Substitutions in a minibinder against a TetR family protein

The target is the TetR family transcriptional regulator C-terminal domain-containing protein from Streptomyces virginiae.

Target sequence: MRQWPALTVRENSTAWGELRAHSVFDPELREELAAAGTAWAAEVAGRFAELRPAAPPGAVTAAAERLTALLEGLSVRWLSGLLPLTHARNLVREAIGVEASRLGSPLDVN

Starting binder: MSGLSKEEVLEILENGAEIFLEYPGLLPPSVFYKPKIYKEAKKAYEEIIEKIEKGEDSIEAFKKYFKIILSN

This is the structural model for those sequences.
Amino acid sequence: MRQWPALTVRENSTAWGELRAHSVFDPELREELAAAGTAWAAEVAGRFAELRPAAPPGAVTAAAERLTALLEGLSVRWLSGLLPLTHARNLVREAIGVEASRLGSPLDVN
Amino acid sequence: MSGLSKEEVLEILENGAEIFLEYPGLLPPSVFYKPKIYKEAKKAYEEIIEKIEKGEDSIEAFKKYFKIILSN
Repeated sequence: MRQWPALTVRENSTAWGELRAHSVFDPELREELAAAGTAWAAEVAGRFAELRPAAPPGAVTAAAERLTALLEGLSVRWLSGLLPLTHARNLVREAIGVEASRLGSPLDVN
Repeated sequence: MSGLSKEEVLEILENGAEIFLEYPGLLPPSVFYKPKIYKEAKKAYEEIIEKIEKGEDSIEAFKKYFKIILSN
């Protein structure tokens, strides 16, 4: 099992703040950030497709996009002191389960 | 007989999500399976932190980090 180096909440929060500030007015960084987000979403979509091979590609893509947006929001909230890390982890685990379940059940039953 | 088990796929998603929550950046889950890229990305992230702590401009360090995690 692999781990990033141990860093403080302050160090991570500062890095997020600087990334945001740079992305406001640096087009190259914005392009690279967008490419990373696309790569992330594509990999997440691939994992959902492995869990639910019969799911339509559009539904799989949308599930990955929802999870990615949730992760971004929860990370910002945790780093800003709005919720504990354990709560953010629980919400993400629940969201992964909800998306996997939705992909494996009928989309509209009434 | 082929592919990852459901449990293995969920573990990959959970590991990726935990790193995303705790560190800036969009670290794709596949980086865990590319040890050379993972090591380089970790080093580049540490360089970002050093720039910030020294009060130096971090923009080029961020660009380096993202180019590493996007490499094949």

None of these binders has been made or assayed; all structures and binding effects are computed.

The first variant changes binder Phe32 to Leu, and predicted affinity stays about the same. Neither side chain, in helix 2, touches the target consistently. The starting design remains the reference, the best design so far, on which each variant is built.

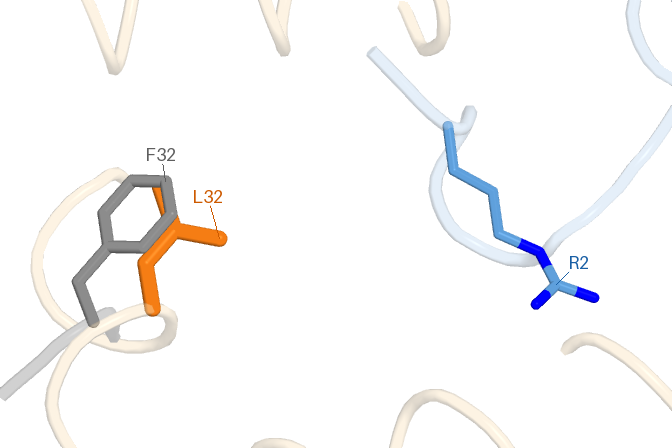
Phe32 to Leu near target Arg2, with the old side chain gray, the new one orange and target residues blue. These views use one predicted model apiece and draw its polar contacts as dashes; only those that persist from model to model count as bonds in the text.

Changing Pro29 to Val, also in helix 2, leaves computed binding essentially level. Proline rests against target Trp40 and Glu43, whereas valine finds no lasting partner, so those contacts appear dispensable. The reference keeps proline.

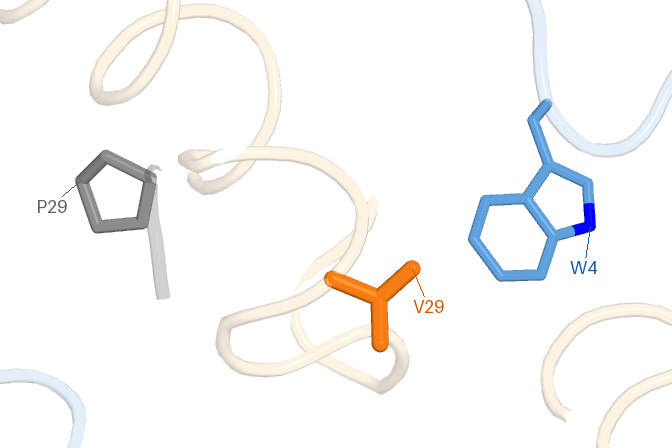
Pro29 to Val near target Trp4, with the old binder overlaid on the new pose.

With Pro29 to Tyr, predicted affinity is again little changed. The larger aromatic side chain also fails to settle against the target. Binder Leu21 loses its backbone hydrogen bond to target Ser75 at no evident cost, and the reference stands.

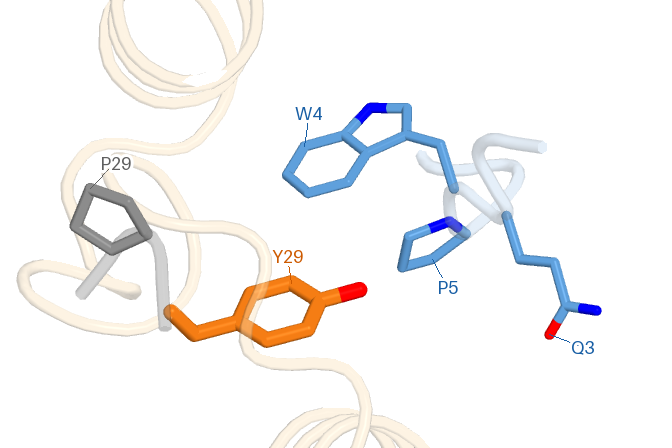
Pro29 to Tyr near target Gln3, Trp4 and Pro5, with the old binder overlaid on the new pose.

Gly16 to Leu in helix 1, together with Pro28 to Val in the following loop, is predicted to stabilize the complex. Glycine only grazes target Trp40, while leucine lies against both Trp40 and Glu43. Proline brushes those same residues, while valine sits against target Ala36 and Ala39. Better nonpolar coverage of this target helix probably helps, though neither substitution can be credited alone. Both enter the reference.

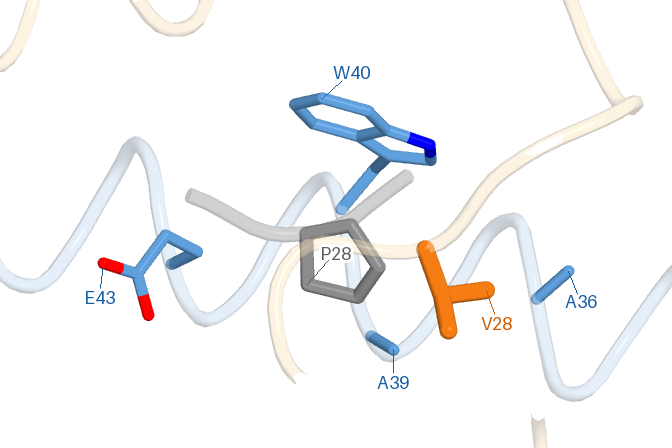
Pro28 to Val beside target Ala36, Ala39, Trp40 and Glu43.

The next variant pairs Leu16 to Glu with Tyr23 to His, and computed binding holds roughly steady. Glutamate still touches target Trp40 and adds a salt bridge to Arg47. In the loop, histidine hydrogen-bonds to target Asn12 but gives up tyrosine's contact with Trp4 and its bond to the Pro5 backbone. Gains and losses may cancel, and neither substitution is kept.

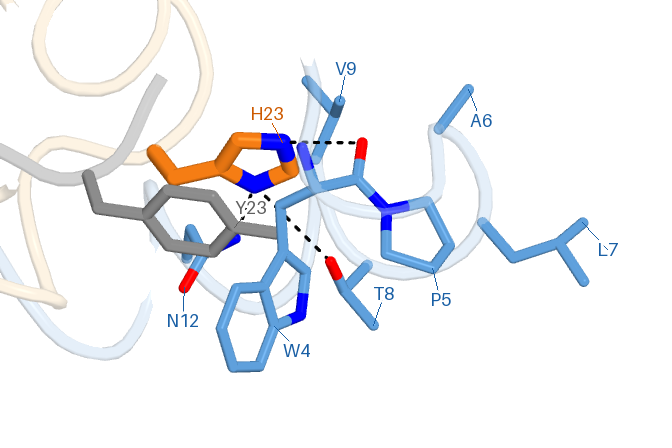
Tyr23 to His near target Trp4, Pro5 and Asn12.

Predicted affinity is lower when Pro24 to Gln is combined with Val31 to Tyr. Glutamine keeps the loop's contact with target Trp16 and hydrogen-bonds to Arg20 and Ser75, while tyrosine, like valine, touches target Trp4. However, proline's contact with target Leu79 disappears, and binder Val28 leaves its alanine partners. The new hydrogen bonds may not repay the lost packing. The pair is dropped.

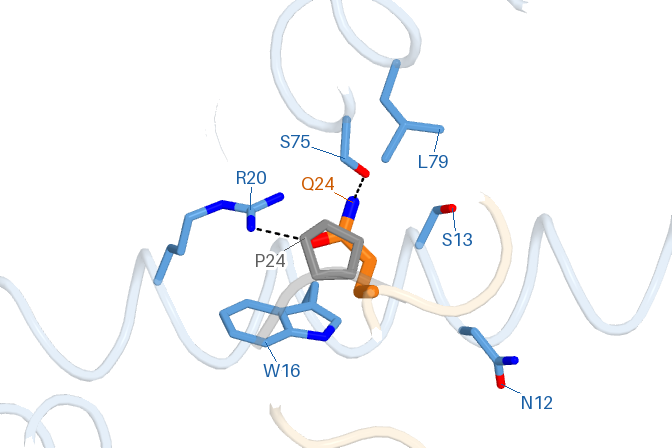
Pro24 to Gln among target Trp16, Arg20, Ser75 and Leu79.

Phe62 to Tyr, in helix 4, makes computed binding go up. The ring stays against target Ala15 and Leu19 but leaves Glu18 and His22, and the added hydroxyl has no evident hydrogen-bond partner on the target. These local contacts do not explain the gain, although new packing elsewhere, including binder Leu27 against target Leu19, may contribute. Tyr62 is carried forward.

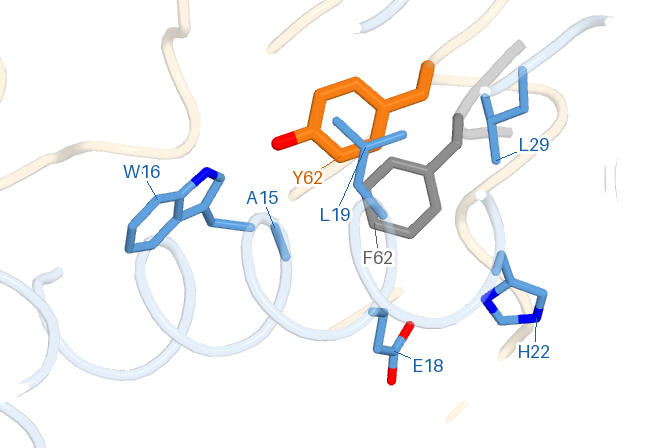
Phe62 to Tyr beside target Ala15, Glu18, Leu19 and His22.

On its own, Pro24 to Ile is predicted to destabilize the complex greatly. Proline nestles against target Trp16 and Leu79, whereas isoleucine only skims Trp16 and Ser75, and neighboring loop residues shift their contacts. Proline's ring restricts the backbone and may hold this loop in shape, which would also fit the glutamine variant. Proline stays.

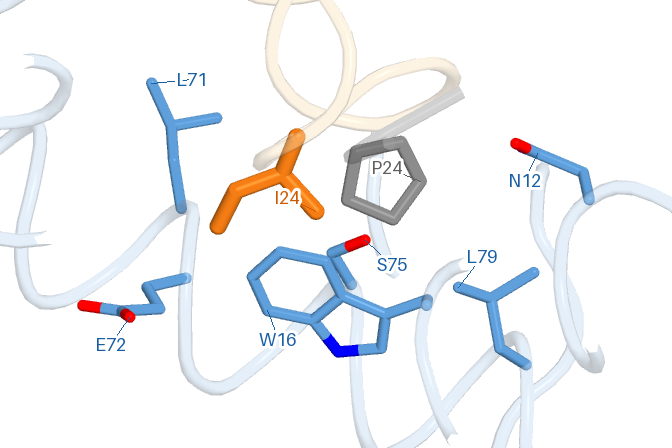
Pro24 to Ile near target Trp16, Ser75 and Leu79.

In helix 3, Lys42 to Leu lowers predicted affinity. Both side chains touch target Trp4 and Pro5, so the direct contacts offer no explanation. The cost may be indirect, since binder Leu27 loses target Leu19 and Ala36. The reference retains lysine.

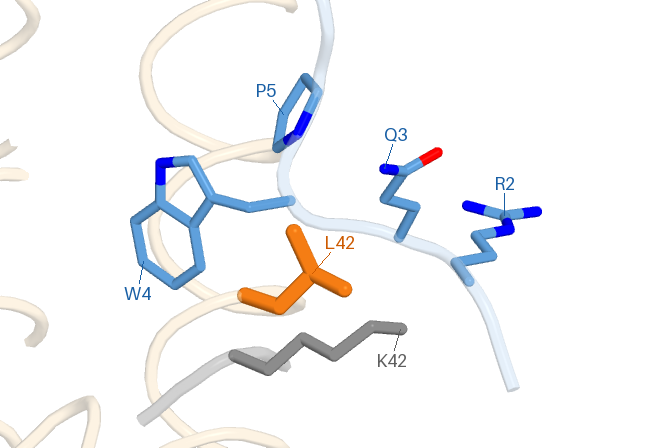
Lys42 to Leu beside target Trp4 and Pro5.

With Lys63 to Arg in helix 4, computed binding goes up. Lysine forms salt bridges with target Asp26 and Glu28; arginine keeps these and also reaches Glu32. Its broad guanidinium group can engage several carboxylates, which plausibly suits this acidic patch. Arg63 joins the reference.

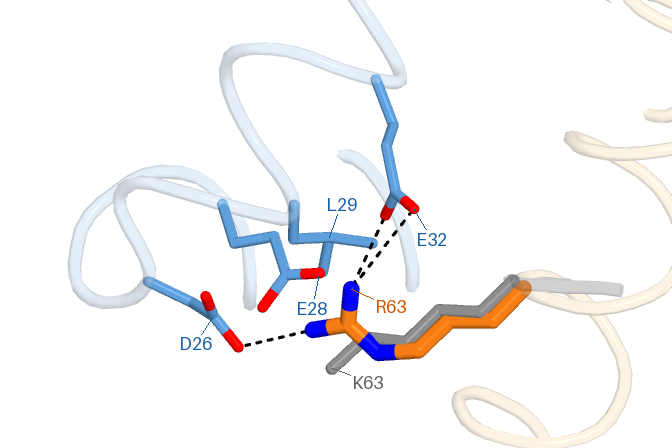
Lys63 to Arg facing target Asp26, Glu28 and Glu32.

Changing Arg63 to His is predicted to destabilize the complex. Histidine hydrogen-bonds to target Asp26 and Glu32, but the salt bridges are gone. It is shorter and mostly uncharged at neutral pH, so the series suggests that both charge and reach matter here. Arginine remains.

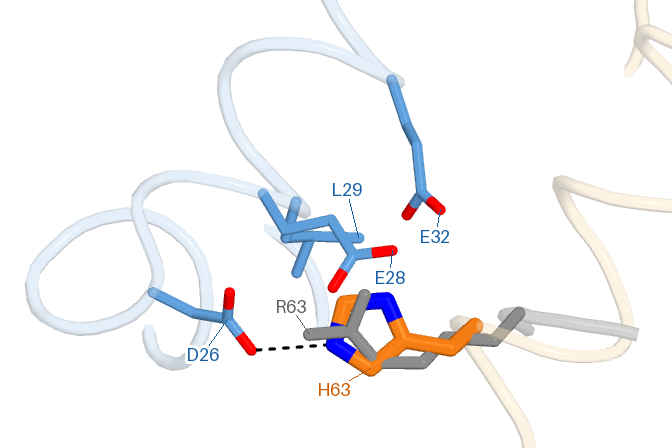
Arg63 to His facing target Asp26, Glu28, Leu29 and Glu32.

Combining Val28 to Ala with Ile49 to Val sends computed binding down sharply. Alanine loses the loop's contact with target Ala36. In helix 3, valine touches target Leu7 in place of Thr8 and Glu11, and the backbone of binder Gly25 loses its hydrogen bond to target Asn12. Trimming these side chains probably loosens the fit, though their shares cannot be separated. Neither is adopted.

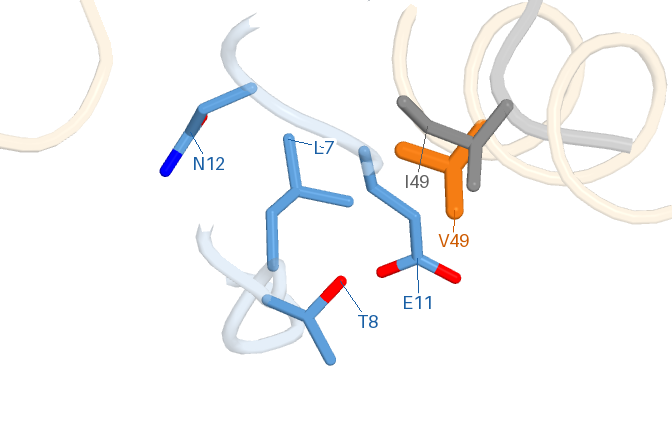
Ile49 to Val near target Leu7, Thr8, Glu11 and Asn12.

For Phe20 to Ile, in helix 1, predicted affinity is lower. Phenylalanine spans target Trp40, Leu71 and Glu72, while isoleucine misses Glu72. A flat ring seems to fill this site better than a shorter, branched chain, and Phe20 is retained.

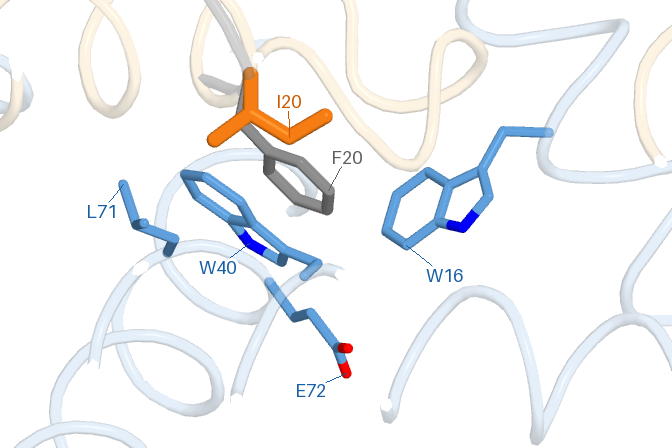
Phe20 to Ile among target Trp16, Trp40, Leu71 and Glu72.

Phe20 to Tyr together with Phe32 to Met leaves computed binding about where it was. Tyrosine preserves the partners of Phe20, consistent with a preference for an aromatic ring. Binder Phe32, which in this reference touches target Trp4 and Pro5, gives way to a methionine touching only Trp4. The reference is unchanged.

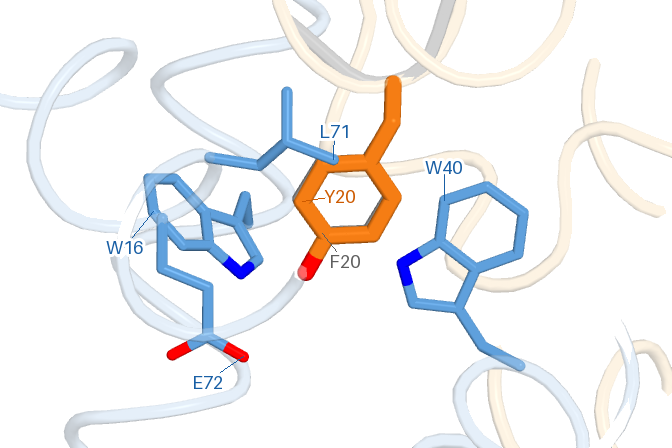
Phe20 to Tyr among target Trp16, Trp40, Leu71 and Glu72.

Val31 to Ala, in helix 2, gives higher predicted affinity. Valine leans on target Trp4, whereas alanine has no persistent partner. Binder Tyr38 also leaves Trp4, and binder Ser30 trades its hydrogen bond with target Glu43 for simple packing. These contacts do not account for the improvement. Ala31 enters the reference.

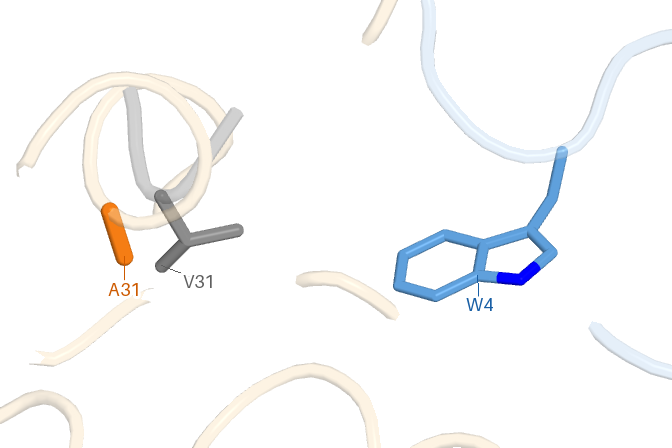
Val31 to Ala near target Trp4.

Changing Val9 to Tyr in helix 1 is predicted to destabilize the complex severely. Valine fits against target Arg47, Glu50 and Leu51. The variant cannot be placed reliably on the target, so its contacts are unknown, though the ring may simply be too bulky. Valine stays.

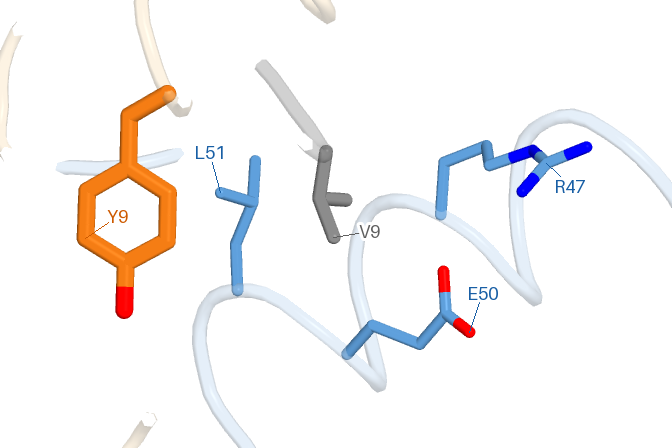
Val9 to Tyr near target Arg47, Glu50 and Leu51, with the variant overlaid on the earlier design's pose.

The best design overall carries Gly16 to Leu, Pro28 to Val, Val31 to Ala, Phe62 to Tyr and Lys63 to Arg. Its predicted affinity is far higher than that of the starting binder, and its interface is modelled with confidence.

Final binder: MSGLSKEEVLEILENLAEIFLEYPGLLVPSAFYKPKIYKEAKKAYEEIIEKIEKGEDSIEAYRKYFKIILSN

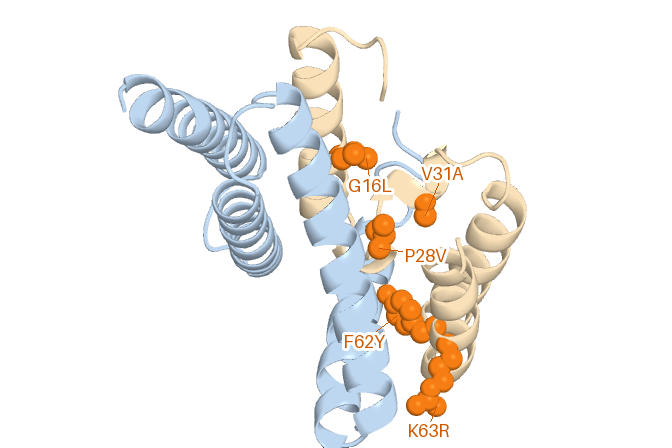
The final complex, with the target pale blue, the binder pale orange and side chains that differ from the start as orange spheres.

The predictions favor a binder with broad nonpolar packing supported by complementary charges. Helix 1 does well with compact Val9 near target Leu51 and an aromatic residue at position 20 against target Trp40 and Leu71. Binder Leu13, Leu21 and Phe66 also pack extensively, though no variant changes them. Leu16 and Val28 are favored as a pair, covering target Trp40 and Ala36, and the loop does best with Pro24 against target Trp16. Small alanine is preferred at position 31 and lysine at 42. In helix 4, the predictions favor Tyr62 against target Ala15 and Leu19, and a long, positive Arg63 at the patch around target Asp26 and Glu32.

Binder positions 29 and 32 tolerate the substitutions tried. The predictions argue against a bulky ring at position 9, replacing Pro24, removing the ring at 20 or the charge at 63, placing leucine at 42, and shrinking Val28 and Ile49 together.